Scientist: The target is CEN-like protein 2 from Pentapetalae: MFFNREISWNFLFIFFLQIMIDPDVPGPSDPYMREHLHWMVTDIPGTTDSTFGKELTSYEIPKPNIGIHRYVFVLFKQKKKHSITTPSSRDHFNTRSFSMQNDLGVPVAAAYFNARRPTAGRKPTYI

The starting minibinder is: MSWYDLFAKFIYGPPDDDDEDPNNAQIVVFTEKGKRISVGGIKKDDAKKLAIEIVKEMLELLKKQ

The two are predicted to dock like this:
């Protein structure tokens, strides 16, 4: 029986930047405020999860007011640990420009979920 | 078309109209190799916990490539 240790060790030396953005601000029909930055975690070891990284922008609960918004997670492979500058604002965030400024290259993964304003008498599902 | 161009269409293109259950997360993961996984049925009673699980799944898919 052979162990595939080299794959595990490769990810042990890789650090990731994750961001969470809302590209649909103030609403999806006319998103003239895009993007809004909801979360940024740097230096995530590739064998772990977001809780092991450094939070540069703290998690902000989605509060969509107009229509259905996407909340998009973008994952970048960092070239080295401790290489990410803290963004100065959540508003008018530009993922492409941020990638260029921090030498992140192209994203390696993305995911999203949708959310909308809760109906009357229901608790929000996002906190 | 480059991976970056496909990624930009995924994020900045028109939203998909088909999400009919606002109480369940639908997660679509798209990697450089084009793999998509929709993860439904995750309870949303802790939104940050959901966000942590989404990113954890993204990392797991990358490790398996």
């Amino acid at each position: 029986m052979f162990f595939n240790r080299e794959i595990s060790w490769n990810f042990l030396f890789i650090f990731f930047l994750q961001i969470m953005i809302d590209p649909d601000v103030p609403g999806p029909s006319d998103p003239y405020m895009r993007e809004h930055l909801h979360w940024m975690v740097t230096d995530i070891p590739g064998t772990t999860d977001s809780t092991f990284g450094k939070e540069l922008t703290s998690y902000e609960i989605p509060k969509p007011n107009i229509g259905i918004h996407r909340y998009v997670f973008v994952l970048f492979k960092q070239k080295k640990k401790h290489s990410i500058t803290t963004p100065s604002s959540r508003d008018h965030f530009n993922t492409r420009s941020f990638s260029m400024q921090n030498d992140l290259g192209v994203p390696v993964a993305a995911a999203y979920f949708n959310a909308r304003r809760p109906t009357a008498g229901r608790k929000p599902t996002y906190i | 078309m480059s991976w970056y161009d496909l990624f930009a269409k995924f994020i900045y293109g028109p939203p998909d109209d088909d999400d009919e259950d606002p109480n369940n997360a639908q997660i679509v993961v798209f990697t450089e190799k084009g793999k998509r996984i929709s993860v439904g049925g995750i309870k949303k009673d802790d939104a940050k916990k959901l966000a942590i699980e989404i990113v954890k799944e993204m990392l797991e898919l990358l490790k398996k490539q």

Colleague: All structures and binding effects here are model predictions, so experiments might show something different.

Scientist: Is the Pro15Gln + Lys44Val variant a stronger binder than the starting design?

Colleague: No, it is predicted to be equivalent, so the start remains the baseline. Both mutations sit in binder loops. Gln15 keeps proline's contact with target Arg70, adds packing against Ile68, and hydrogen bonds to the target's Ile68 backbone and Asn114. Val44 gives up lysine's contact with target Tyr126. New hydrogen bonds do not guarantee a net gain.

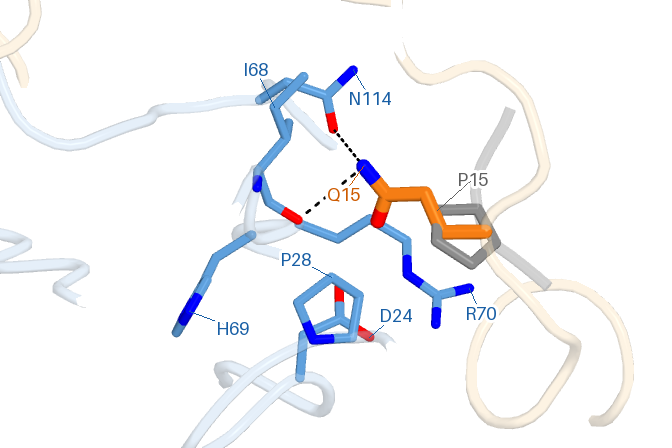
Pro15Gln near target Ile68, Arg70 and Asn114, with the old side chain gray, the new one orange and target residues blue. The close-ups each come from a single predicted structure, whose polar contacts are dashed; a bond that most other predictions lack is treated as absent in the text.

Scientist: Would Ile11Met + Gln26Asn compromise the binder's hold on the target?

Colleague: Unlikely; the modelled hold stays about the same. In the binder's first helix, Ile11 rests on target Val72 and hydrogen bonds through its backbone to Arg70. The longer methionine keeps Val72 and reaches target Ile21 and Pro23, but loses that bond, perhaps an even trade. Binder loop residue 26 only grazes the target either way.

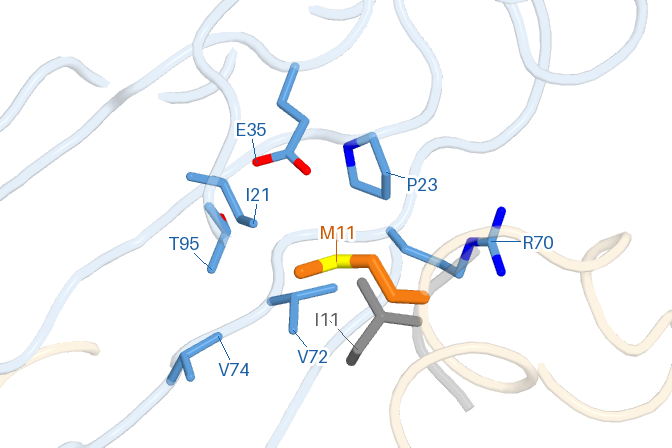
Ile11Met with target Ile21, Pro23, Arg70 and Val72.

Scientist: Give me a verdict on Leu62Asp: tighter, looser or the same?

Colleague: Looser, by prediction, so leucine stays. In the binder's second helix, Leu62 nestles against target Phe11, Phe16 and Val108. Aspartate still meets Phe16 and Val108 but loses Phe11. The likely cost is placing a charged group, which prefers water, against an oily patch.

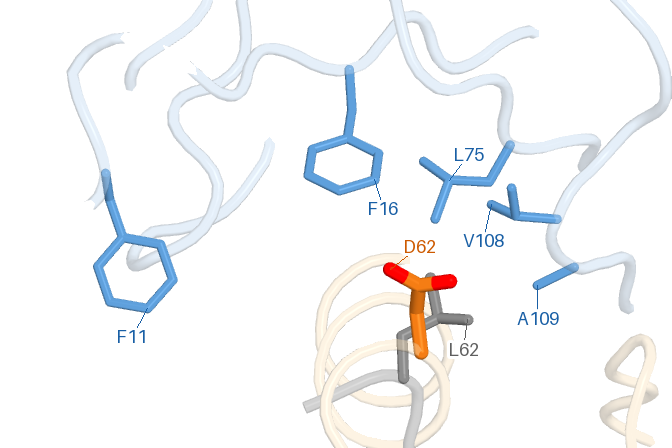
Leu62Asp with target Phe11, Phe16 and Val108.

Scientist: Suppose someone swaps in Lys44Glu. Is that an upgrade for binding?

Colleague: No, the prediction is more of a wash. This loop residue goes from leaning on target Tyr126 to just brushing it. Meanwhile binder Leu50 gains target Ile127, and binder Lys48 loses target Trp39. Since reversing the charge changes so little, the lysine's positive charge seems dispensable.

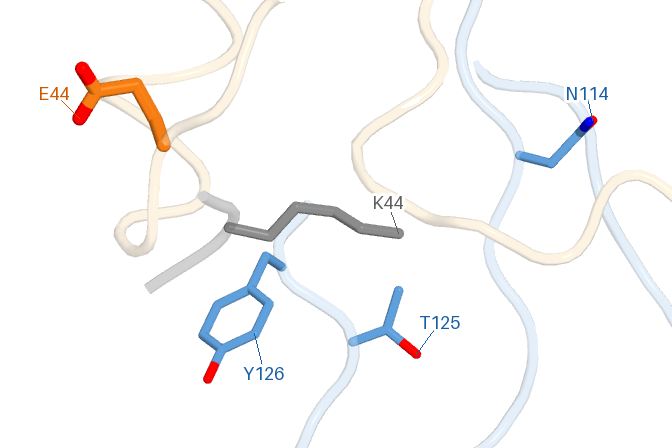
Lys44Glu with target Asn114, Thr125 and Tyr126.

Scientist: Does Gln26Thr + Val28Asn + Lys44Leu + Lys63Glu retain less affinity than the baseline?

Colleague: No, its computed affinity is about the same. In the binder's first strand, Asn28 loses valine's packing and backbone hydrogen bond with target Tyr112. In the loops, Thr26 drops a marginal contact and Leu44 trades target Tyr126 for Ile127. Glu63, in the second helix, lies against target Phe11 as lysine does. Binder Ile27 gains target Phe113, which may offset the losses.

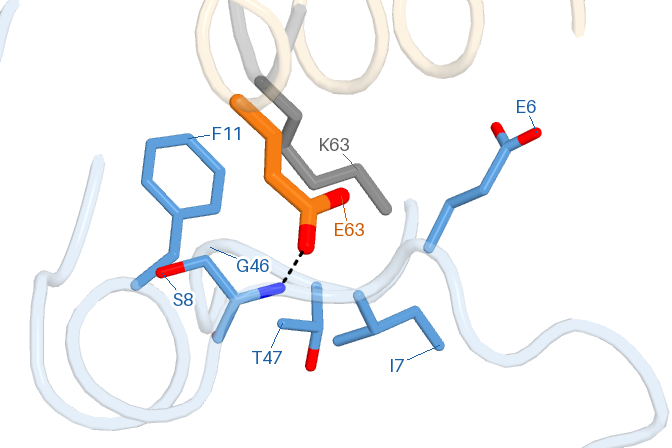
Lys63Glu with target Phe11, Gly46 and Thr47.

Scientist: Is Ile27Leu + Ile54Val + Met58Phe a stronger binder than the baseline?

Colleague: No, it is predicted to be weaker. Strand residue Leu27 settles onto target Ala111, but the second helix loses packing. The shorter Val54 no longer reaches target Phe73 or Phe113, and Phe58 lacks methionine's contact with Phe73. Binder Ile52, Val55 and Leu59 also lose target Trp39, Phe73 and Leu75, respectively. A rigid ring replacing flexible methionine may unseat the helix, though no mutation can be blamed alone.

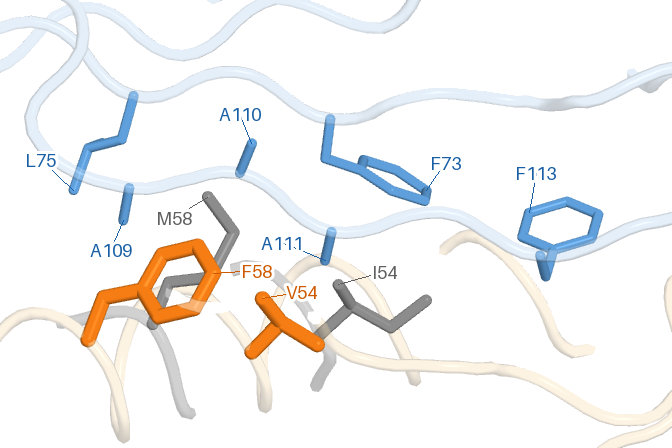
Met58Phe + Ile54Val with target Phe73, Leu75, Ala111 and Phe113.

Scientist: Would Gln26Asn + Val29Pro + Lys56Arg + Leu62Ile compromise the hold?

Colleague: Yes, the predicted hold weakens, even though Arg56 in the second helix adds a salt bridge to target Asp49. Ile62 shifts from target Phe11 and Phe16 to Leu75 and Ala109, while binder Asn26 and Pro29 lose faint contacts. Proline lacks a backbone amide hydrogen and may disturb the first strand. That and the altered packing at 62 are plausible causes, but they aren't separated here.

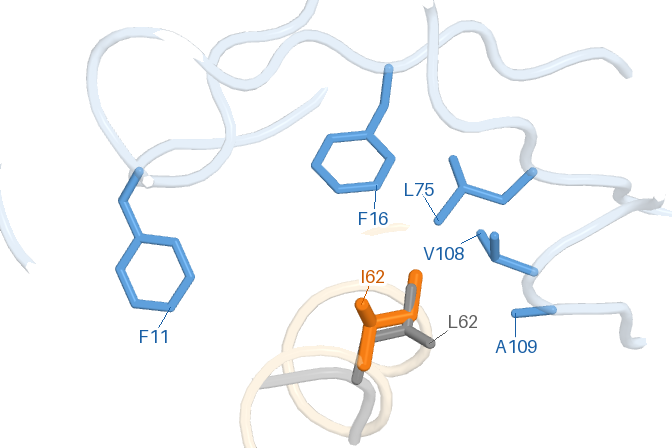
Leu62Ile with target Phe11, Phe16, Leu75, Val108 and Ala109.

Scientist: What is the verdict on Pro14Asp + Phe30Trp + Thr31Trp: tighter, looser or the same?

Colleague: Looser, as modelled. In the first strand, Phe30 makes a backbone hydrogen bond with target Ala110; Trp30 loses it and lies against target Val108. Trp31 gives up light contact with target Val108 and Ala109, as does loop residue Asp14 with target Arg70. Adjacent bulky tryptophans may shift the strand, which would fit a new backbone bond between binder Asn24 and target Asn114.

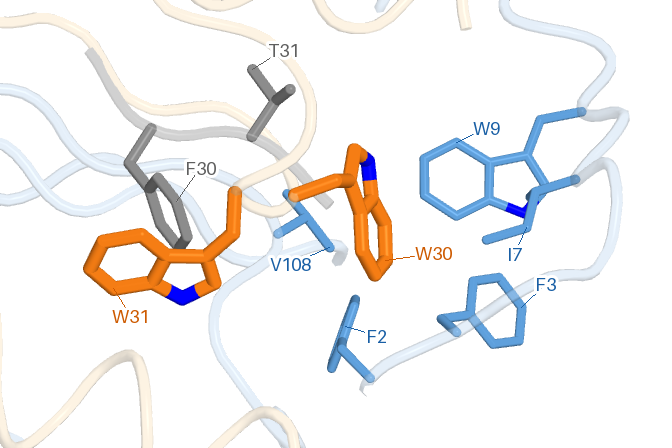
Phe30Trp + Thr31Trp near target Phe2, Phe3, Trp9 and Val108, with the old binder laid onto the new pose.

Scientist: Suppose Lys44Tyr + Lys56Arg goes in. Would that be an upgrade?

Colleague: No, expected binding hardly moves. Tyr44 loses the contact with target Tyr126, and Arg56 again forms a salt bridge with target Asp49. That bridge brings no evident benefit, perhaps because water competes for both charges.

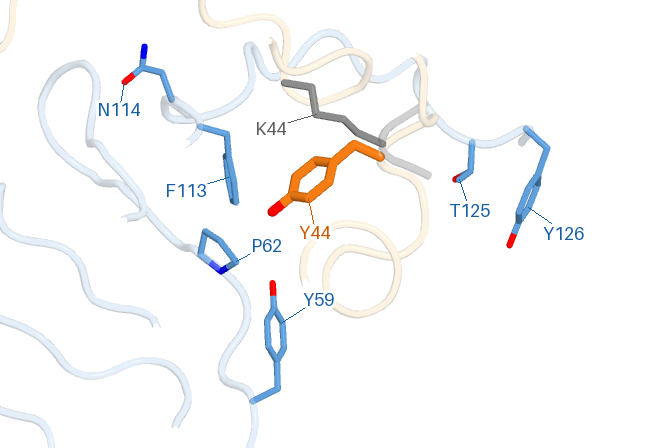
Lys44Tyr with target Tyr59, Pro62 and Tyr126.

Scientist: Does Phe7Val + Phe10Trp + Ile52Gln retain less affinity than the baseline?

Colleague: No, it is predicted to retain about as much. In the first helix, the smaller Val7 keeps target Ala110 but loses Val74 and Pro107, while Trp10 trades target Tyr112 for a backbone hydrogen bond to Arg70. In the second, Gln52 keeps target Trp39 but loses Thr51. New contacts from binder Ile11 to target Thr95 and binder Tyr12 to target Asn94 suggest that the first helix adjusts and compensates.

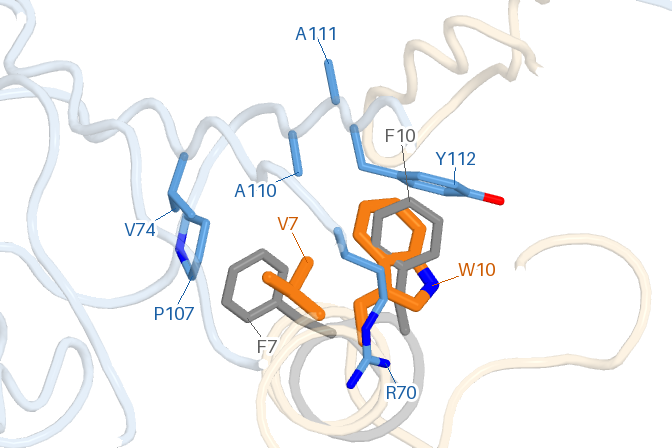
Phe10Trp + Phe7Val with target Arg70, Val74, Pro107, Ala110 and Tyr112.

Scientist: Is Phe30Leu + Lys48Val + Ile52Trp a stronger binder?

Colleague: No, weaker in the prediction, so the baseline is still the starting design. Leu30 preserves the backbone bond to target Ala110. In the second helix, Val48 keeps target Tyr59 but loses Trp39 and the salt bridge with Glu55. Trp52 adds target Ser50, while binder Lys56 comes away from target Asp49. The helix mutations look the likelier cause, through lost contacts or added bulk, but neither is isolated.

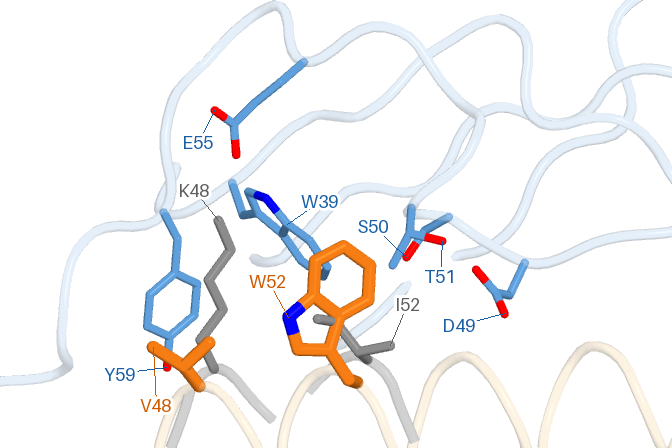
Ile52Trp + Lys48Val with target Trp39, Ser50, Glu55 and Tyr59.

Scientist: Would Tyr4Leu + Asp45Asn compromise the hold?

Colleague: Unlikely; the computed hold is much the same. Tyr4, in the first helix, hydrogen bonds to target Arg96 and lies against Val106 and Pro107, whereas leucine merely skims Val106. Loop residue Asn45 picks up only a glancing contact with target Ile127. The tyrosine seems to matter less than its contacts suggest.

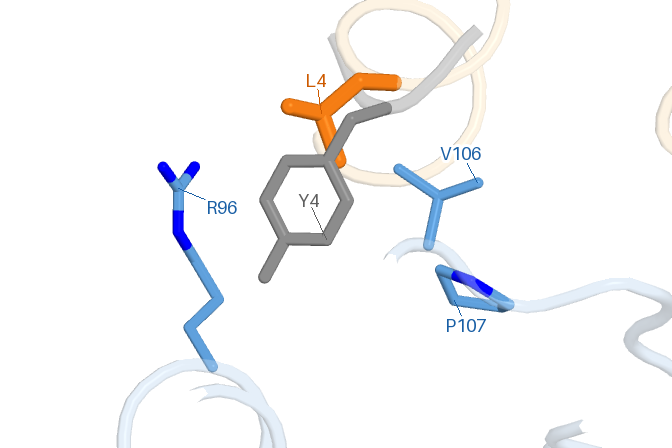
Tyr4Leu with target Arg96, Val106 and Pro107.

Scientist: Your verdict on Ala25Gln + Phe30Leu + Ile37Val + Ala47Pro: tighter, looser or the same?

Colleague: Tighter, by prediction, and this becomes the baseline. In the second helix, Ala47 only brushes target Tyr59, whereas Pro47 sits against target Tyr126; proline rings often pack well with aromatic ones. Loop residue Gln25 reaches target Ile127, which alanine does not, and binder Leu50 joins it. Leu30 keeps its backbone bond, and position 37 in the second strand stays off the interface. Better coverage of the target's C-terminal end may explain the gain, but the credit belongs to the set.

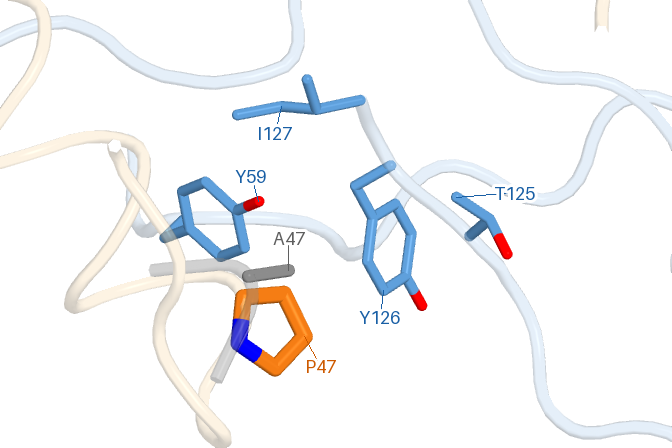
Ala47Pro with target Tyr59, Tyr126 and Ile127.

Scientist: Suppose someone adds Pro15Ile + Thr31Leu. Is that an upgrade?

Colleague: Yes, a predicted upgrade, and both carry forward. In this baseline Pro15 hardly meets target Arg70, while isoleucine packs against it, plausibly along arginine's nonpolar stem. Leu31, like threonine, only grazes target Val108 and Ala109. Binder Leu62 gains target Phe16, but binder Tyr12 and Val28 lose backbone bonds to target Arg34 and Tyr112. Such mixed changes don't fully explain the result.

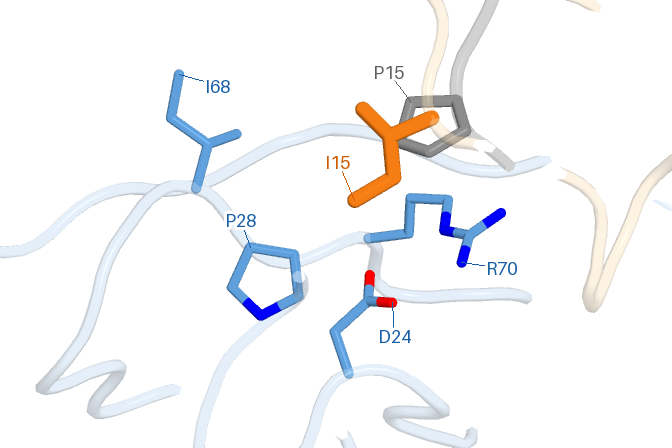
Pro15Ile with target Asp24, Pro28, Ile68 and Arg70.

Scientist: Does the Ala51Ser variant retain less affinity than that baseline?

Colleague: No, it is predicted to hold more, and it becomes the baseline. Ala51, in the second helix, is tucked against target Trp39, Tyr59 and Phe73. Serine is small enough to keep that packing and adds a hydrogen bond to Tyr59. The mutation stands alone, so it earns the credit, probably through that bond. The gain comes even though binder Lys48 loses target Trp39 and its salt bridge with Glu55.

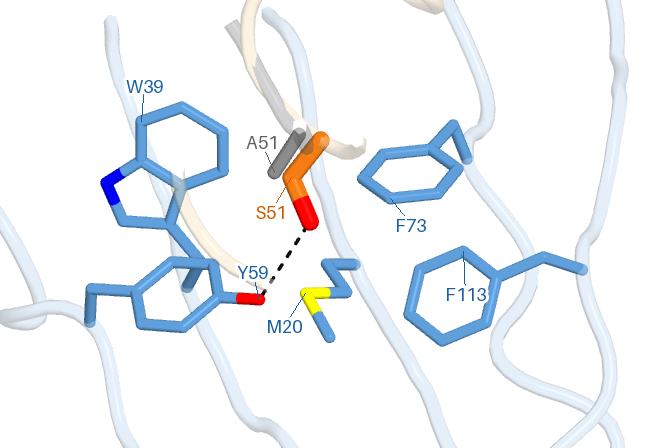
Ala51Ser with target Trp39, Tyr59 and Phe73.

Scientist: Is Gly13Asp + Glu20Ile + Val29Ile a stronger binder than the baseline?

Colleague: Yes, stronger as modelled, and all three are kept. Loop residue Ile20 gives up glutamate's salt bridge with target Arg116, keeps Ile68 and adds Ile127, both suitably nonpolar partners. Asp13, in the same loop, preserves glycine's backbone bond to target Arg70, and Ile29 remains marginal. Binder Ile15 shifts from target Ile68 to Tyr112. Hydrophobic packing may outweigh the lost bridge, though the individual effects are unknown.

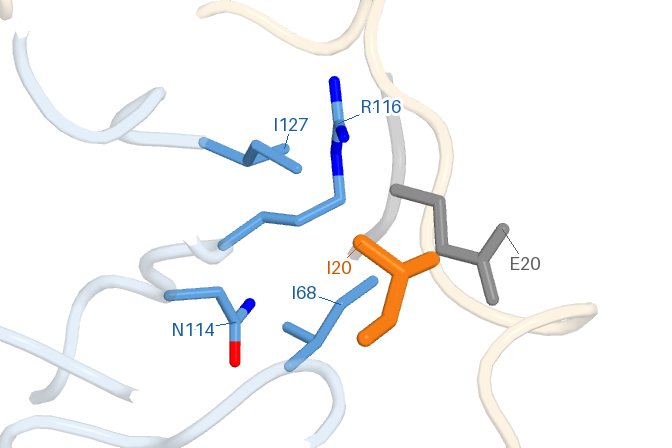
Glu20Ile with target Ile68, Arg116 and Ile127.

Scientist: Would Val28Asn compromise the hold?

Colleague: Unlikely; the predicted hold stays about level, and the baseline keeps valine. Val28 already lacks its backbone bond to target Tyr112, and either residue only skims target Ala110, Ala111 and Tyr112, so there is probably little to lose.

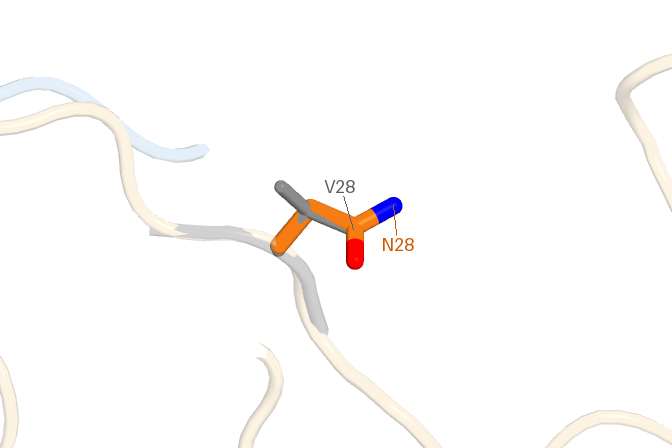
Val28Asn, with no target residue close enough to be drawn.

Scientist: Which design is best overall?

Colleague: The one combining Gly13Asp + Pro15Ile + Glu20Ile + Ala25Gln + Val29Ile + Phe30Leu + Thr31Leu + Ile37Val + Ala47Pro + Ala51Ser. It is predicted to be far better than the start, with a confidently modelled interface.

Its sequence is: MSWYDLFAKFIYDPIDDDDIDPNNQQIVILLEKGKRVSVGGIKKDDPKKLSIEIVKEMLELLKKQ

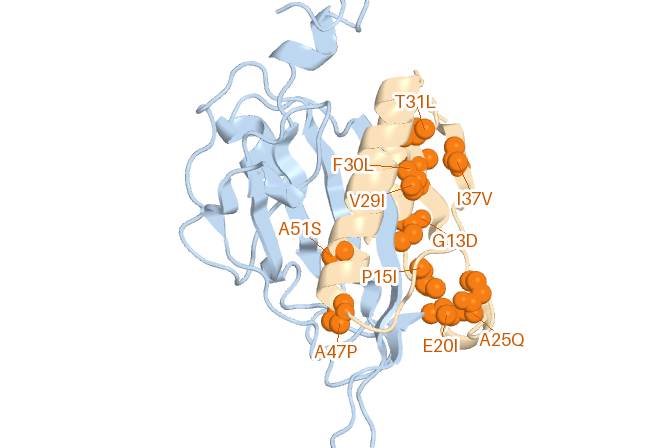
The whole final complex, with the target pale blue, the binder pale orange and side chains that differ from the start as orange spheres.

Scientist: So what does this target want from a binder?

Colleague: The predictions favor a second helix with a closely fitted nonpolar face. Binder Ile54, Val55 and Met58 gather around target Phe73, while binder Leu59 and Leu62 cover target Phe16. Position 51 suits a small residue able to hydrogen bond to target Tyr59, and serine there is the only gain traced to a single mutation.

In the first helix, aromatic Phe7 and Phe10 cover the target strand around Ala110, although this helix tolerates some substitution. Backbone hydrogen bonds link binder positions 11 and 13 to target Arg70, and position 30, as leucine or phenylalanine, to target Ala110. The favored combinations also add nonpolar contacts: Ile15 with target Arg70 and Tyr112, Ile20 with target Ile68 and Ile127, and Pro47 with target Tyr126.

The clearest thing to avoid is aspartate at binder position 62. With less certainty, since they come in groups, the predictions disfavor proline at 29, isoleucine at 62, tryptophans at 30 and 31, Ile54Val + Met58Phe, and Lys48Val + Ile52Trp. Binder position 44 accepts varied side chains, and salt bridges appear to count for less than well-fitted packing.